# Nanobody variants against a bacterial DUF1330 domain-containing protein

Our target was a bacterial DUF1330 domain-containing protein: MDKAVYFISGHLDLTAQEFEQHYAPAIDQALRNQAGFVIGDASGADKLAQDYLFGKSNAVTVYHMFDTPRNNPGFPTQSGFTSDNQRDKQMTADSTCDIAWVRPGREKSGTARSLARRGGGFNV

Here is the starting nanobody, numbered sequentially like the target: QLQLVESGGGLVQAGGSMRLSCAASRNVDSGFTGWHRQAPGKQRELVAKIGTRRIYYADSVKGRFTISRDNTKNTVYLQMNSLKVEDTAVYYCAAGVTGLRDMYWGQGTQVTVSS

In silico complex, binder last:
Amino acid sequence: MDKAVYFISGHLDLTAQEFEQHYAPAIDQALRNQAGFVIGDASGADKLAQDYLFGKSNAVTVYHMFDTPRNNPGFPTQSGFTSDNQRDKQMTADSTCDIAWVRPGREKSGTARSLARRGGGFNV
Amino acid sequence: QLQLVESGGGLVQAGGSMRLSCAASRNVDSGFTGWHRQAPGKQRELVAKIGTRRIYYADSVKGRFTISRDNTKNTVYLQMNSLKVEDTAVYYCAAGVTGLRDMYWGQGTQVTVSS
């Protein structure tokens, strides 16, 4: 039985309150289902999700460009990408579903683009 | 592939100390190593986890247990002080490292704390 793998993405300026409201419940449900996670190395949603998951899951991979990730508490990594787009496409390919929230008014954000790549566009 | 071998367990009186070792067959400093424990009839629980930038401790062991890493020996330690009967369990080492698909587990080492 294949487990789900969630691509977590979100705004670079996501607040802790926005994380608790929009991300934590979805992540908790994914944890109960023993899901995996792929997360970028950015500030905001990525960093908040990394910190949230470090004591809760071992099934997390952090994706980054360059030699070292900008943020990573200690998860295994995947690197070697030459552009943000290449990295994000690989993250979509390595996952089965999304956990992402597009703040009202931010429909042209990178978060919205990540959701659109899978063709669903569902917001948490 | 990664092999993990735990050692250092045994019998100890309450209030005592013990150090567990987890020797890895290859370098583990590009990811995490964690200690889990399973007491009889209970679910396995994460006790402590060391990553490249963060250390985590379960609330039940904070202040008593210390996790550390010696990268020259590919070994992670769990120093357990002020041991309680409730710490009795099989302790398992687990690790995830960059470049390996799966998480790896050791076979476990028994820790028994007597009153």

Every structure and verdict here came from computed predictions of the interface, with nothing measured.

## CDR2 and CDR3 along the target's Arg70–Thr77 loop

Let's begin with a variant that paired Arg53→Leu with Arg54→Tyr in the binder's CDR2. Both arginines lay against the target's Pro73 and made backbone hydrogen bonds to it. Arg53 also bonded to the backbone of target Arg70, while Arg54 touched target Phe54 and formed a salt bridge with target Asp51.

The pair was predicted to be severely damaging, and no reliable complex emerged. Losing the arginines' polar contacts was a plausible cause, though this variant alone could not apportion the blame. The starting sequence remained the working design, the best one so far.

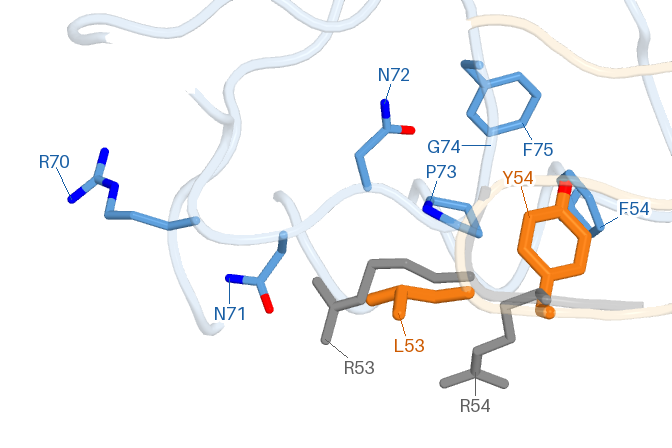
Arg53→Leu and Arg54→Tyr overlaid on the earlier pose, with old side chains gray, new ones orange, and target residues, including Phe54, Arg70 and Pro73, blue. Each close-up shows one of several predicted models, with close polar atoms joined by dashes; the text counts only contacts that most of the models share.

Over in CDR3, Val97→Tyr replaced a residue that only grazed the target's Pro76. The prediction was strongly damaging, with no trustworthy placement of the nanobody. Perhaps the ring needed more room than the valine had occupied. Notice that a light contact did not mean a free position.

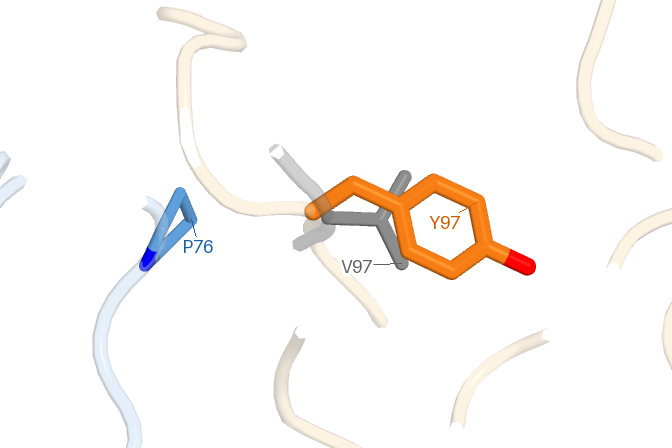
Val97→Tyr superimposed on the earlier pose, beside target Pro76.

Next door, Thr98→Ser altered a binder residue that hydrogen-bonded to the target's Thr77, backbone included. This mutation was predicted to be highly damaging and left the binding arrangement uncertain. Serine keeps the hydroxyl but lacks the methyl group, so threonine's branching may have held the hydroxyl, or the loop itself, in position.

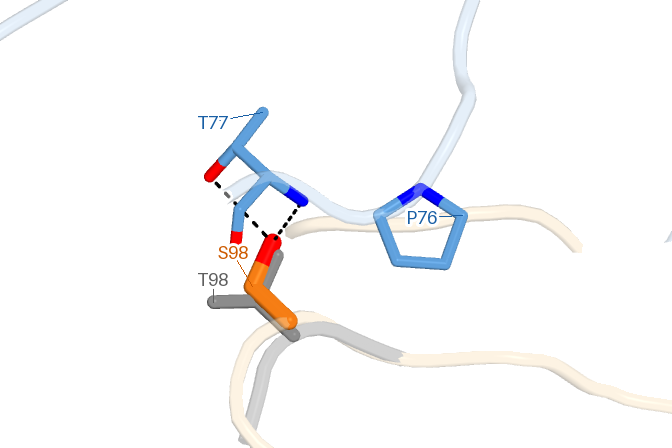
Thr98→Ser with target Pro76 and Thr77.

Another variant combined Gly51→Ser with Thr98→Ala. The binder's Gly51 brushed the target's Phe54, Pro73 and Gly74, and Thr98 had the bonds we just met. Together they were predicted to be severely damaging, and no convincing pose remained. Alanine lacks both hydroxyl and branching, and serine may have crowded CDR2; either could have been responsible.

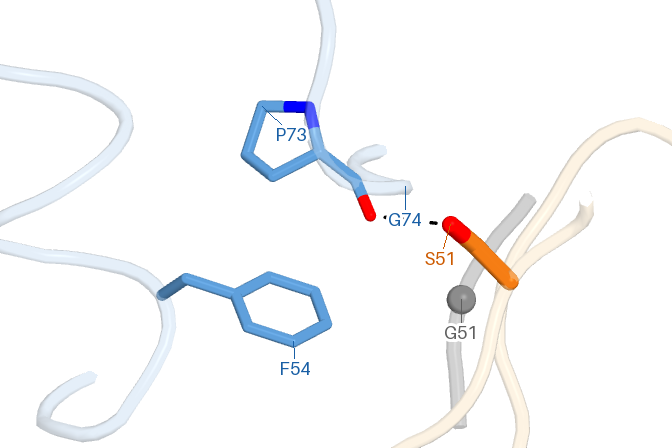
Gly51→Ser among target Phe54, Pro73 and Gly74.

What about Gly96→Thr, at a CDR3 glycine in faint contact with the target's Pro76? It came out as strongly damaging in the prediction, with no dependable contacts to inspect. A branched side chain may have been too bulky here, or may have restricted a backbone shape that glycine allowed.

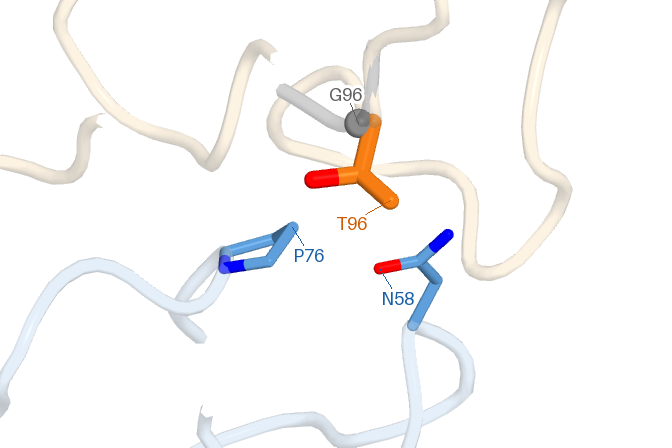
Gly96→Thr laid over the earlier pose, near target Asn58 and Pro76.

## Around the target's Phe54, Asn58 and Gly74

Now consider Phe32→Trp in CDR1 together with Gly99→Pro in CDR3. Phe32 rested on the target's Asn58 and Pro76 and bonded backbone to backbone with its Gly74. Gly99 had no lasting contact with the target.

This variant was predicted to be advantageous, and both mutations entered the working design. Trp32 kept the backbone bond and now lay against the target's Phe54, Asn58 and Gly74, while Pro99 had no steady partner. The larger ring may have covered the surface better, and proline may have stiffened CDR3, but we cannot credit either separately.

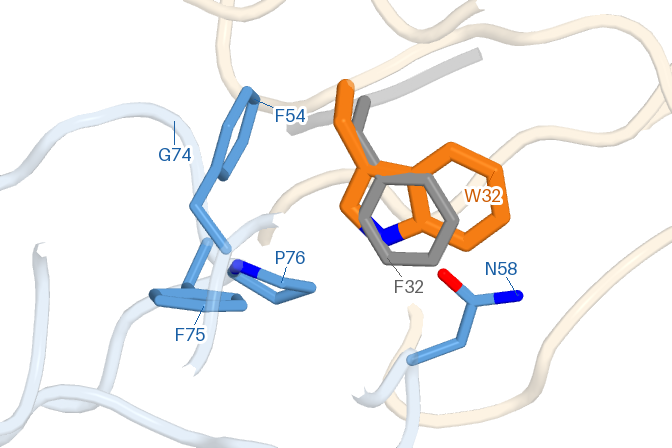
Phe32→Trp with target Phe54, Asn58, Gly74, Phe75 and Pro76.

On that background came Lys49→Leu. This CDR2 lysine lay against the target's Phe54 and hydrogen-bonded to target Asn58 and to the backbone of target Phe54 and Ser57. Leucine was predicted to be severely damaging, and the complex could no longer be placed reliably. A lysine's amino group suits exposed backbone oxygens, so a purely hydrocarbon side chain probably left them without a partner.

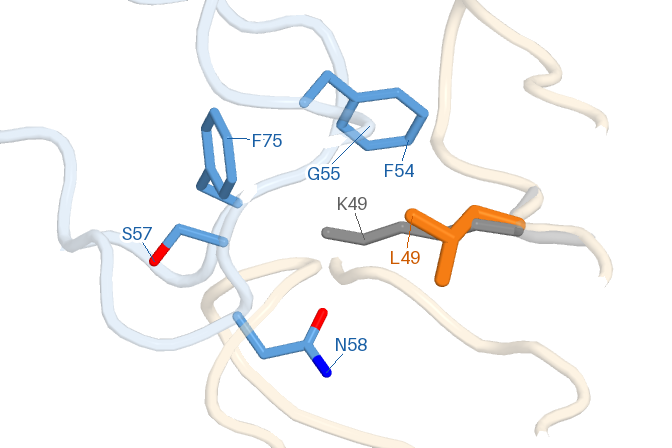
Lys49→Leu overlaid on the earlier pose, facing target Phe54, Ser57 and Asn58.

Leu100→Tyr and Arg101→Asn then changed neighboring CDR3 residues, neither in steady contact with the target at that stage. The predicted effect was heavily damaging, with no credible pose. The contacts did not explain this, although a change in loop shape or charge was possible.

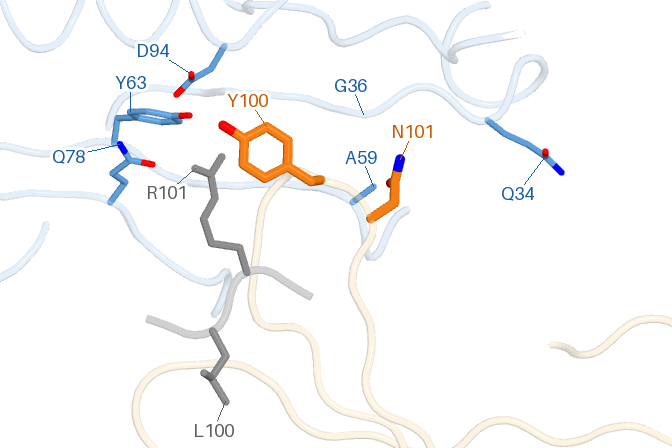
Leu100→Tyr and Arg101→Asn on the earlier pose, with target residues including Tyr63, Gln78 and Asp94.

Back in CDR1, Gly31→Pro replaced a glycine that just reached the target's Gly74. Proline was predicted to be highly damaging and gave no settled complex. Its ring constrains the backbone, which might have disturbed the adjacent bond between binder Trp32 and target Gly74.

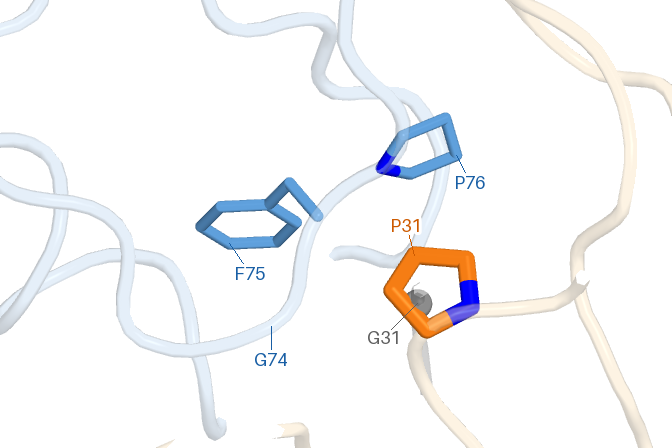
Gly31→Pro beside target Gly74, Phe75 and Pro76.

Gly31→Tyr put a different side chain at that same glancing contact with target Gly74. The prediction was again highly damaging, and the pose again unresolved. With such different replacements faring alike, the simplest inference was that the position needed glycine's small size or backbone freedom.

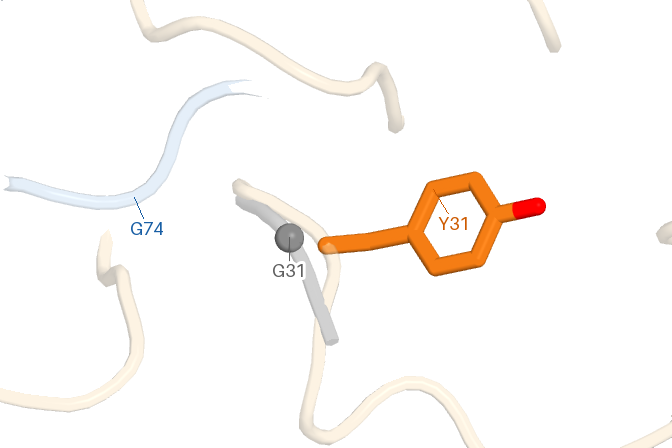
Gly31→Tyr superimposed on the earlier pose, next to target Gly74.

The following variant joined Trp32→Tyr to Arg53→Leu. Trp32 had covered the target's Phe54, Asn58 and Gly74, and Arg53 had engaged its Arg70 and Pro73. This combination was predicted to be severely damaging and yielded no reliable structure. Arg53→Leu had now appeared in two damaging pairs, which made it a suspect, but it was never tested alone.

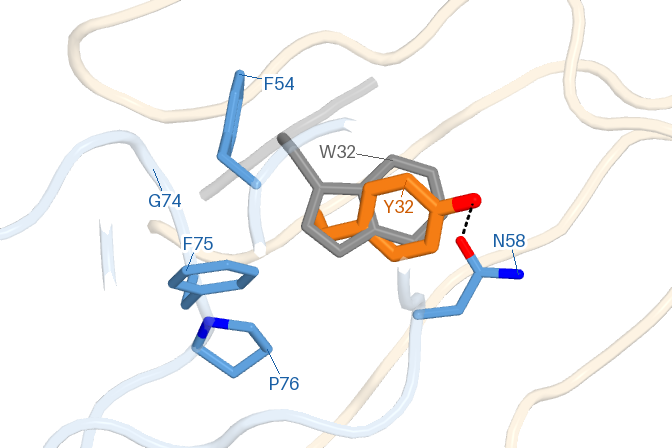
Trp32→Tyr with target residues including Phe54, Asn58 and Gly74.

Then take Tyr56→Lys, at a CDR2 tyrosine lying across the target's Phe54 and Gly55. It was predicted to be strongly damaging, leaving no clear docking arrangement. A flat ring can cover both an aromatic neighbor and the exposed backbone of a glycine, and a flexible, charged lysine probably could not.

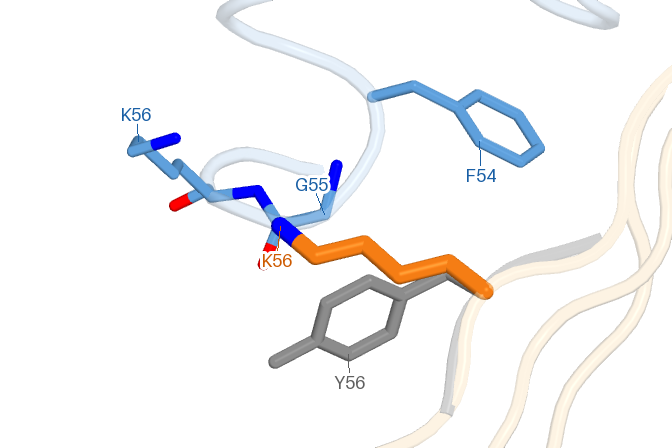
Tyr56→Lys laid over the earlier pose, near target Phe54, Gly55 and Lys56.

## The flanks of CDR1 and CDR3

Val28→Thr changed a CDR1 residue with no persistent target contact. The mutation was predicted to be advantageous and joined the working design. Threonine made no steady contact either, so the interface offered no explanation. A polar group of similar shape may simply have suited the loop's surroundings.

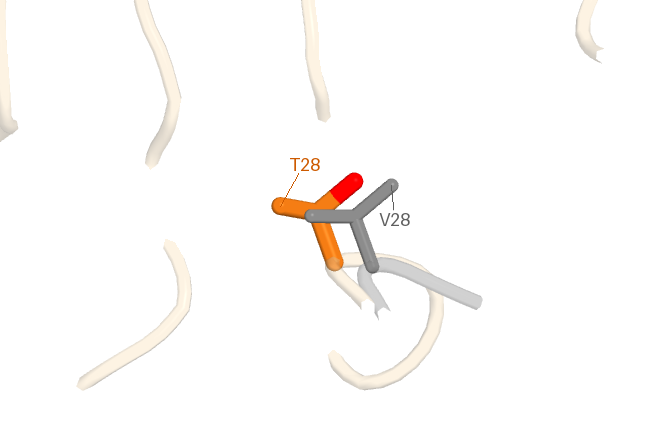
Val28→Thr, with no target residue close enough to be drawn.

In CDR3, Met103→Ala shortened a side chain that leaned on the target's Asn58. The prediction was advantageous, and the alanine was carried forward. It only skimmed that asparagine, so here less contact went with a better design. Methionine may have crowded a polar residue that the binder's Trp32 and Lys49 also engaged.

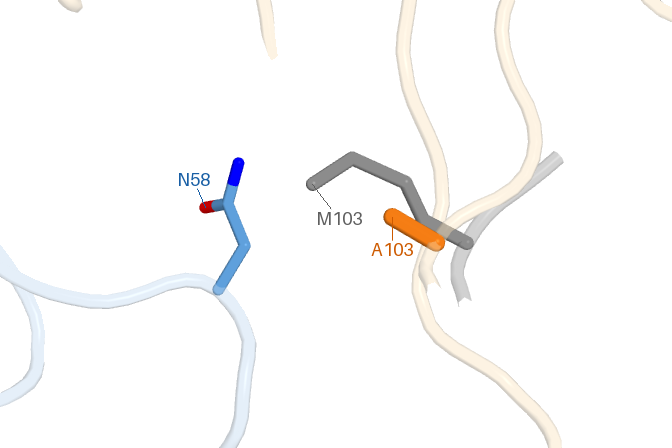
Met103→Ala beside target Asn58.

That brings us to Leu100→Phe. In the updated working design, the binder's Leu100 rested against target Asp94 and made a backbone hydrogen bond to target Thr61. Phenylalanine was predicted to be damaging, though less so than the earlier setbacks, and leucine stayed.

The ring touched the target's Val38, Thr61, Tyr63 and Asp94, but the backbone bond disappeared. Binder Pro99 shifted from target Thr77 to Thr61, and the framework's His36 lost a hydrogen bond to target Asn58. Accommodating the ring apparently rearranged the interface at a cost that the extra packing did not repay.

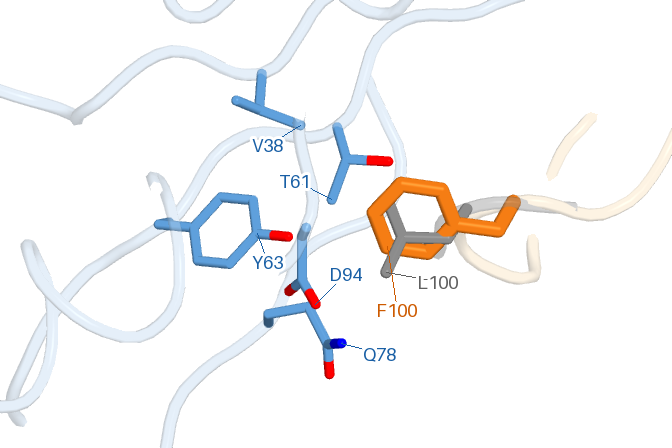
Leu100→Phe with target Val38, Thr61, Tyr63, Gln78 and Asp94.

## CDR2 beside the target's Asp51, Phe54 and Pro73

Let's return to CDR2 with Arg54→Leu. The arginine formed a salt bridge with target Asp51, lay against target Phe54 and Pro73, and shared a backbone bond with that proline. Its replacement was predicted to be severely damaging, with no dependable pose. Leucine could offer hydrophobic contact, so the missing charge and reach were the likelier problems.

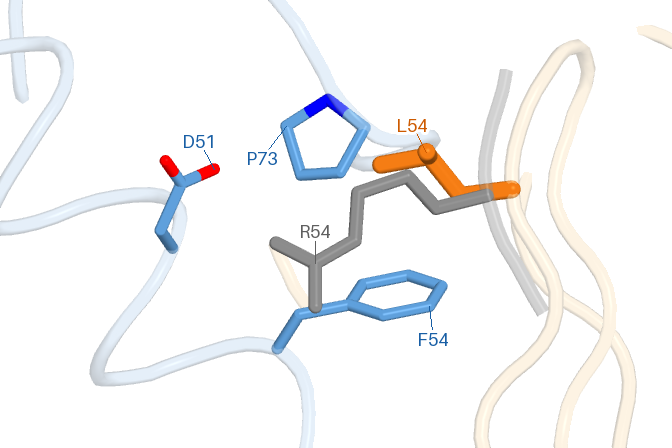
Arg54→Leu overlaid on the earlier pose, with target Asp51, Phe54 and Pro73.

Gly51→Leu added a side chain where the binder lightly met the target's Phe54, Pro73 and Gly74. This was predicted to be strongly damaging, and the nanobody had no convincing placement. As the earlier serine-containing pair had hinted, there may have been no room for a side chain here.

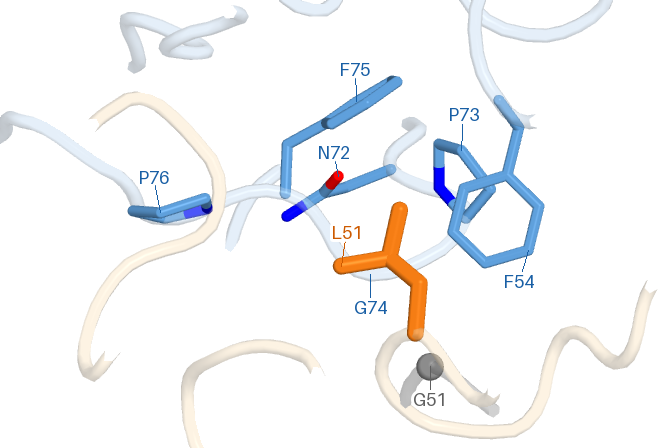
Gly51→Leu on the earlier pose, among target residues including Phe54, Pro73 and Gly74.

Arg54→Tyr, this time alone, put an aromatic residue in place of the arginine that engaged target Asp51, Phe54 and Pro73. The prediction was heavily damaging, without a reliable complex. A ring and a neutral hydroxyl seemed no substitute for the salt bridge, even with the binder's Arg53 intact.

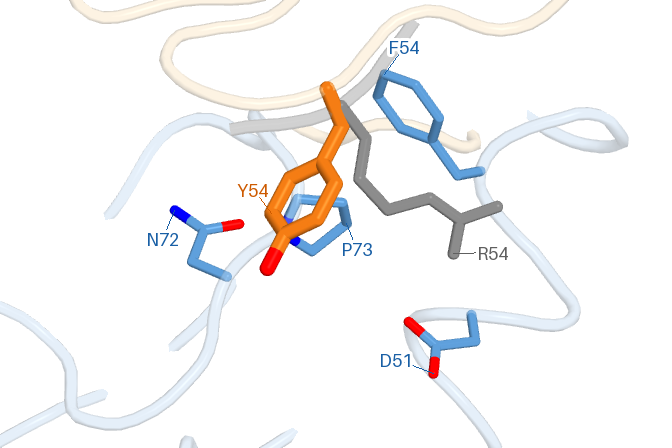
Arg54→Tyr superimposed on the earlier pose, near target Asp51, Phe54, Asn72 and Pro73.

And Arg54→Pro, at the residue that paired with target Asp51 and bonded to the backbone of target Pro73? It too was predicted to be severely damaging and gave no trustworthy pose. Proline removes the backbone NH, but every replacement here removed the positive charge, which was the most economical explanation.

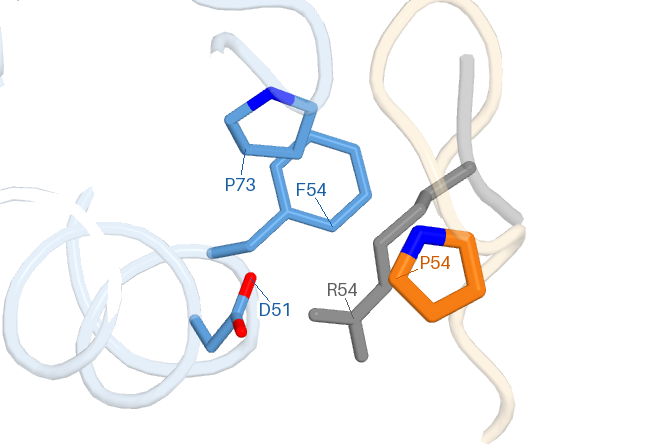
Arg54→Pro laid over the earlier pose, beside target Asp51, Phe54 and Pro73.

## The interface as a whole

The best design overall carried Val28→Thr, Phe32→Trp, Gly99→Pro and Met103→Ala. Together they were predicted to be strongly advantageous over the start, and the interface was modelled with confidence.

Here is its sequence: QLQLVESGGGLVQAGGSMRLSCAASRNTDSGWTGWHRQAPGKQRELVAKIGTRRIYYADSVKGRFTISRDNTKNTVYLQMNSLKVEDTAVYYCAAGVTPLRDAYWGQGTQVTVSS

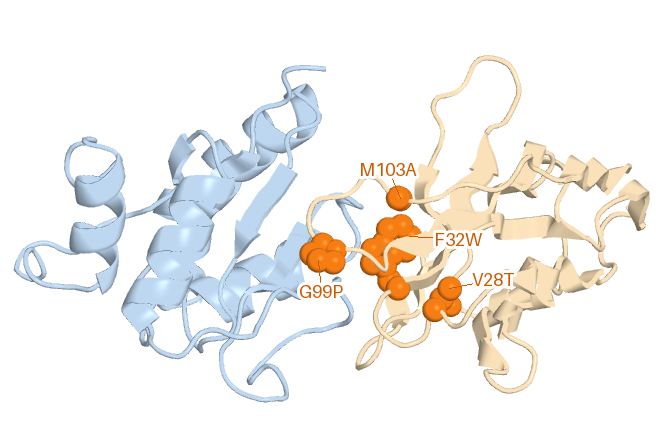
The whole final complex, with the target pale blue, the binder pale orange, and side chains that differ from the start as orange spheres.

So what did this target want from a binder? In CDR2, the predictions favored Lys49 for hydrogen bonds to the target's backbone and Asn58, a positively charged Arg54 opposite target Asp51, and an aromatic Tyr56 over target Phe54 and Gly55. The backbone of binder residues 52–54 held target Pro73, while binder Arg53 reached the backbone of target Pro69 and Arg70. A large aromatic at binder position 32 covered target Asn58, Gly74 and Phe75, supported by framework His36 at target Asn58 and Leu46 at target Gly55.

In CDR3, the predictions favored a compact Val97, threonine at 98, leucine at 100 and a small residue at 103. In the best design, binder Pro99 lay against target Thr77 and Gln78, and binder Asp102 formed a salt bridge with target Lys3. Away from the contacts, threonine was preferred to valine at binder position 28.

The changes to avoid, by these predictions, were adding side chains at the binder's Gly31, Gly51 or Gly96, removing the charge from Lys49 or Arg54, and putting aromatic bulk at positions 97 or 100. Keeping the polar contacts and a close backbone fit appeared to matter more than touching more of the target.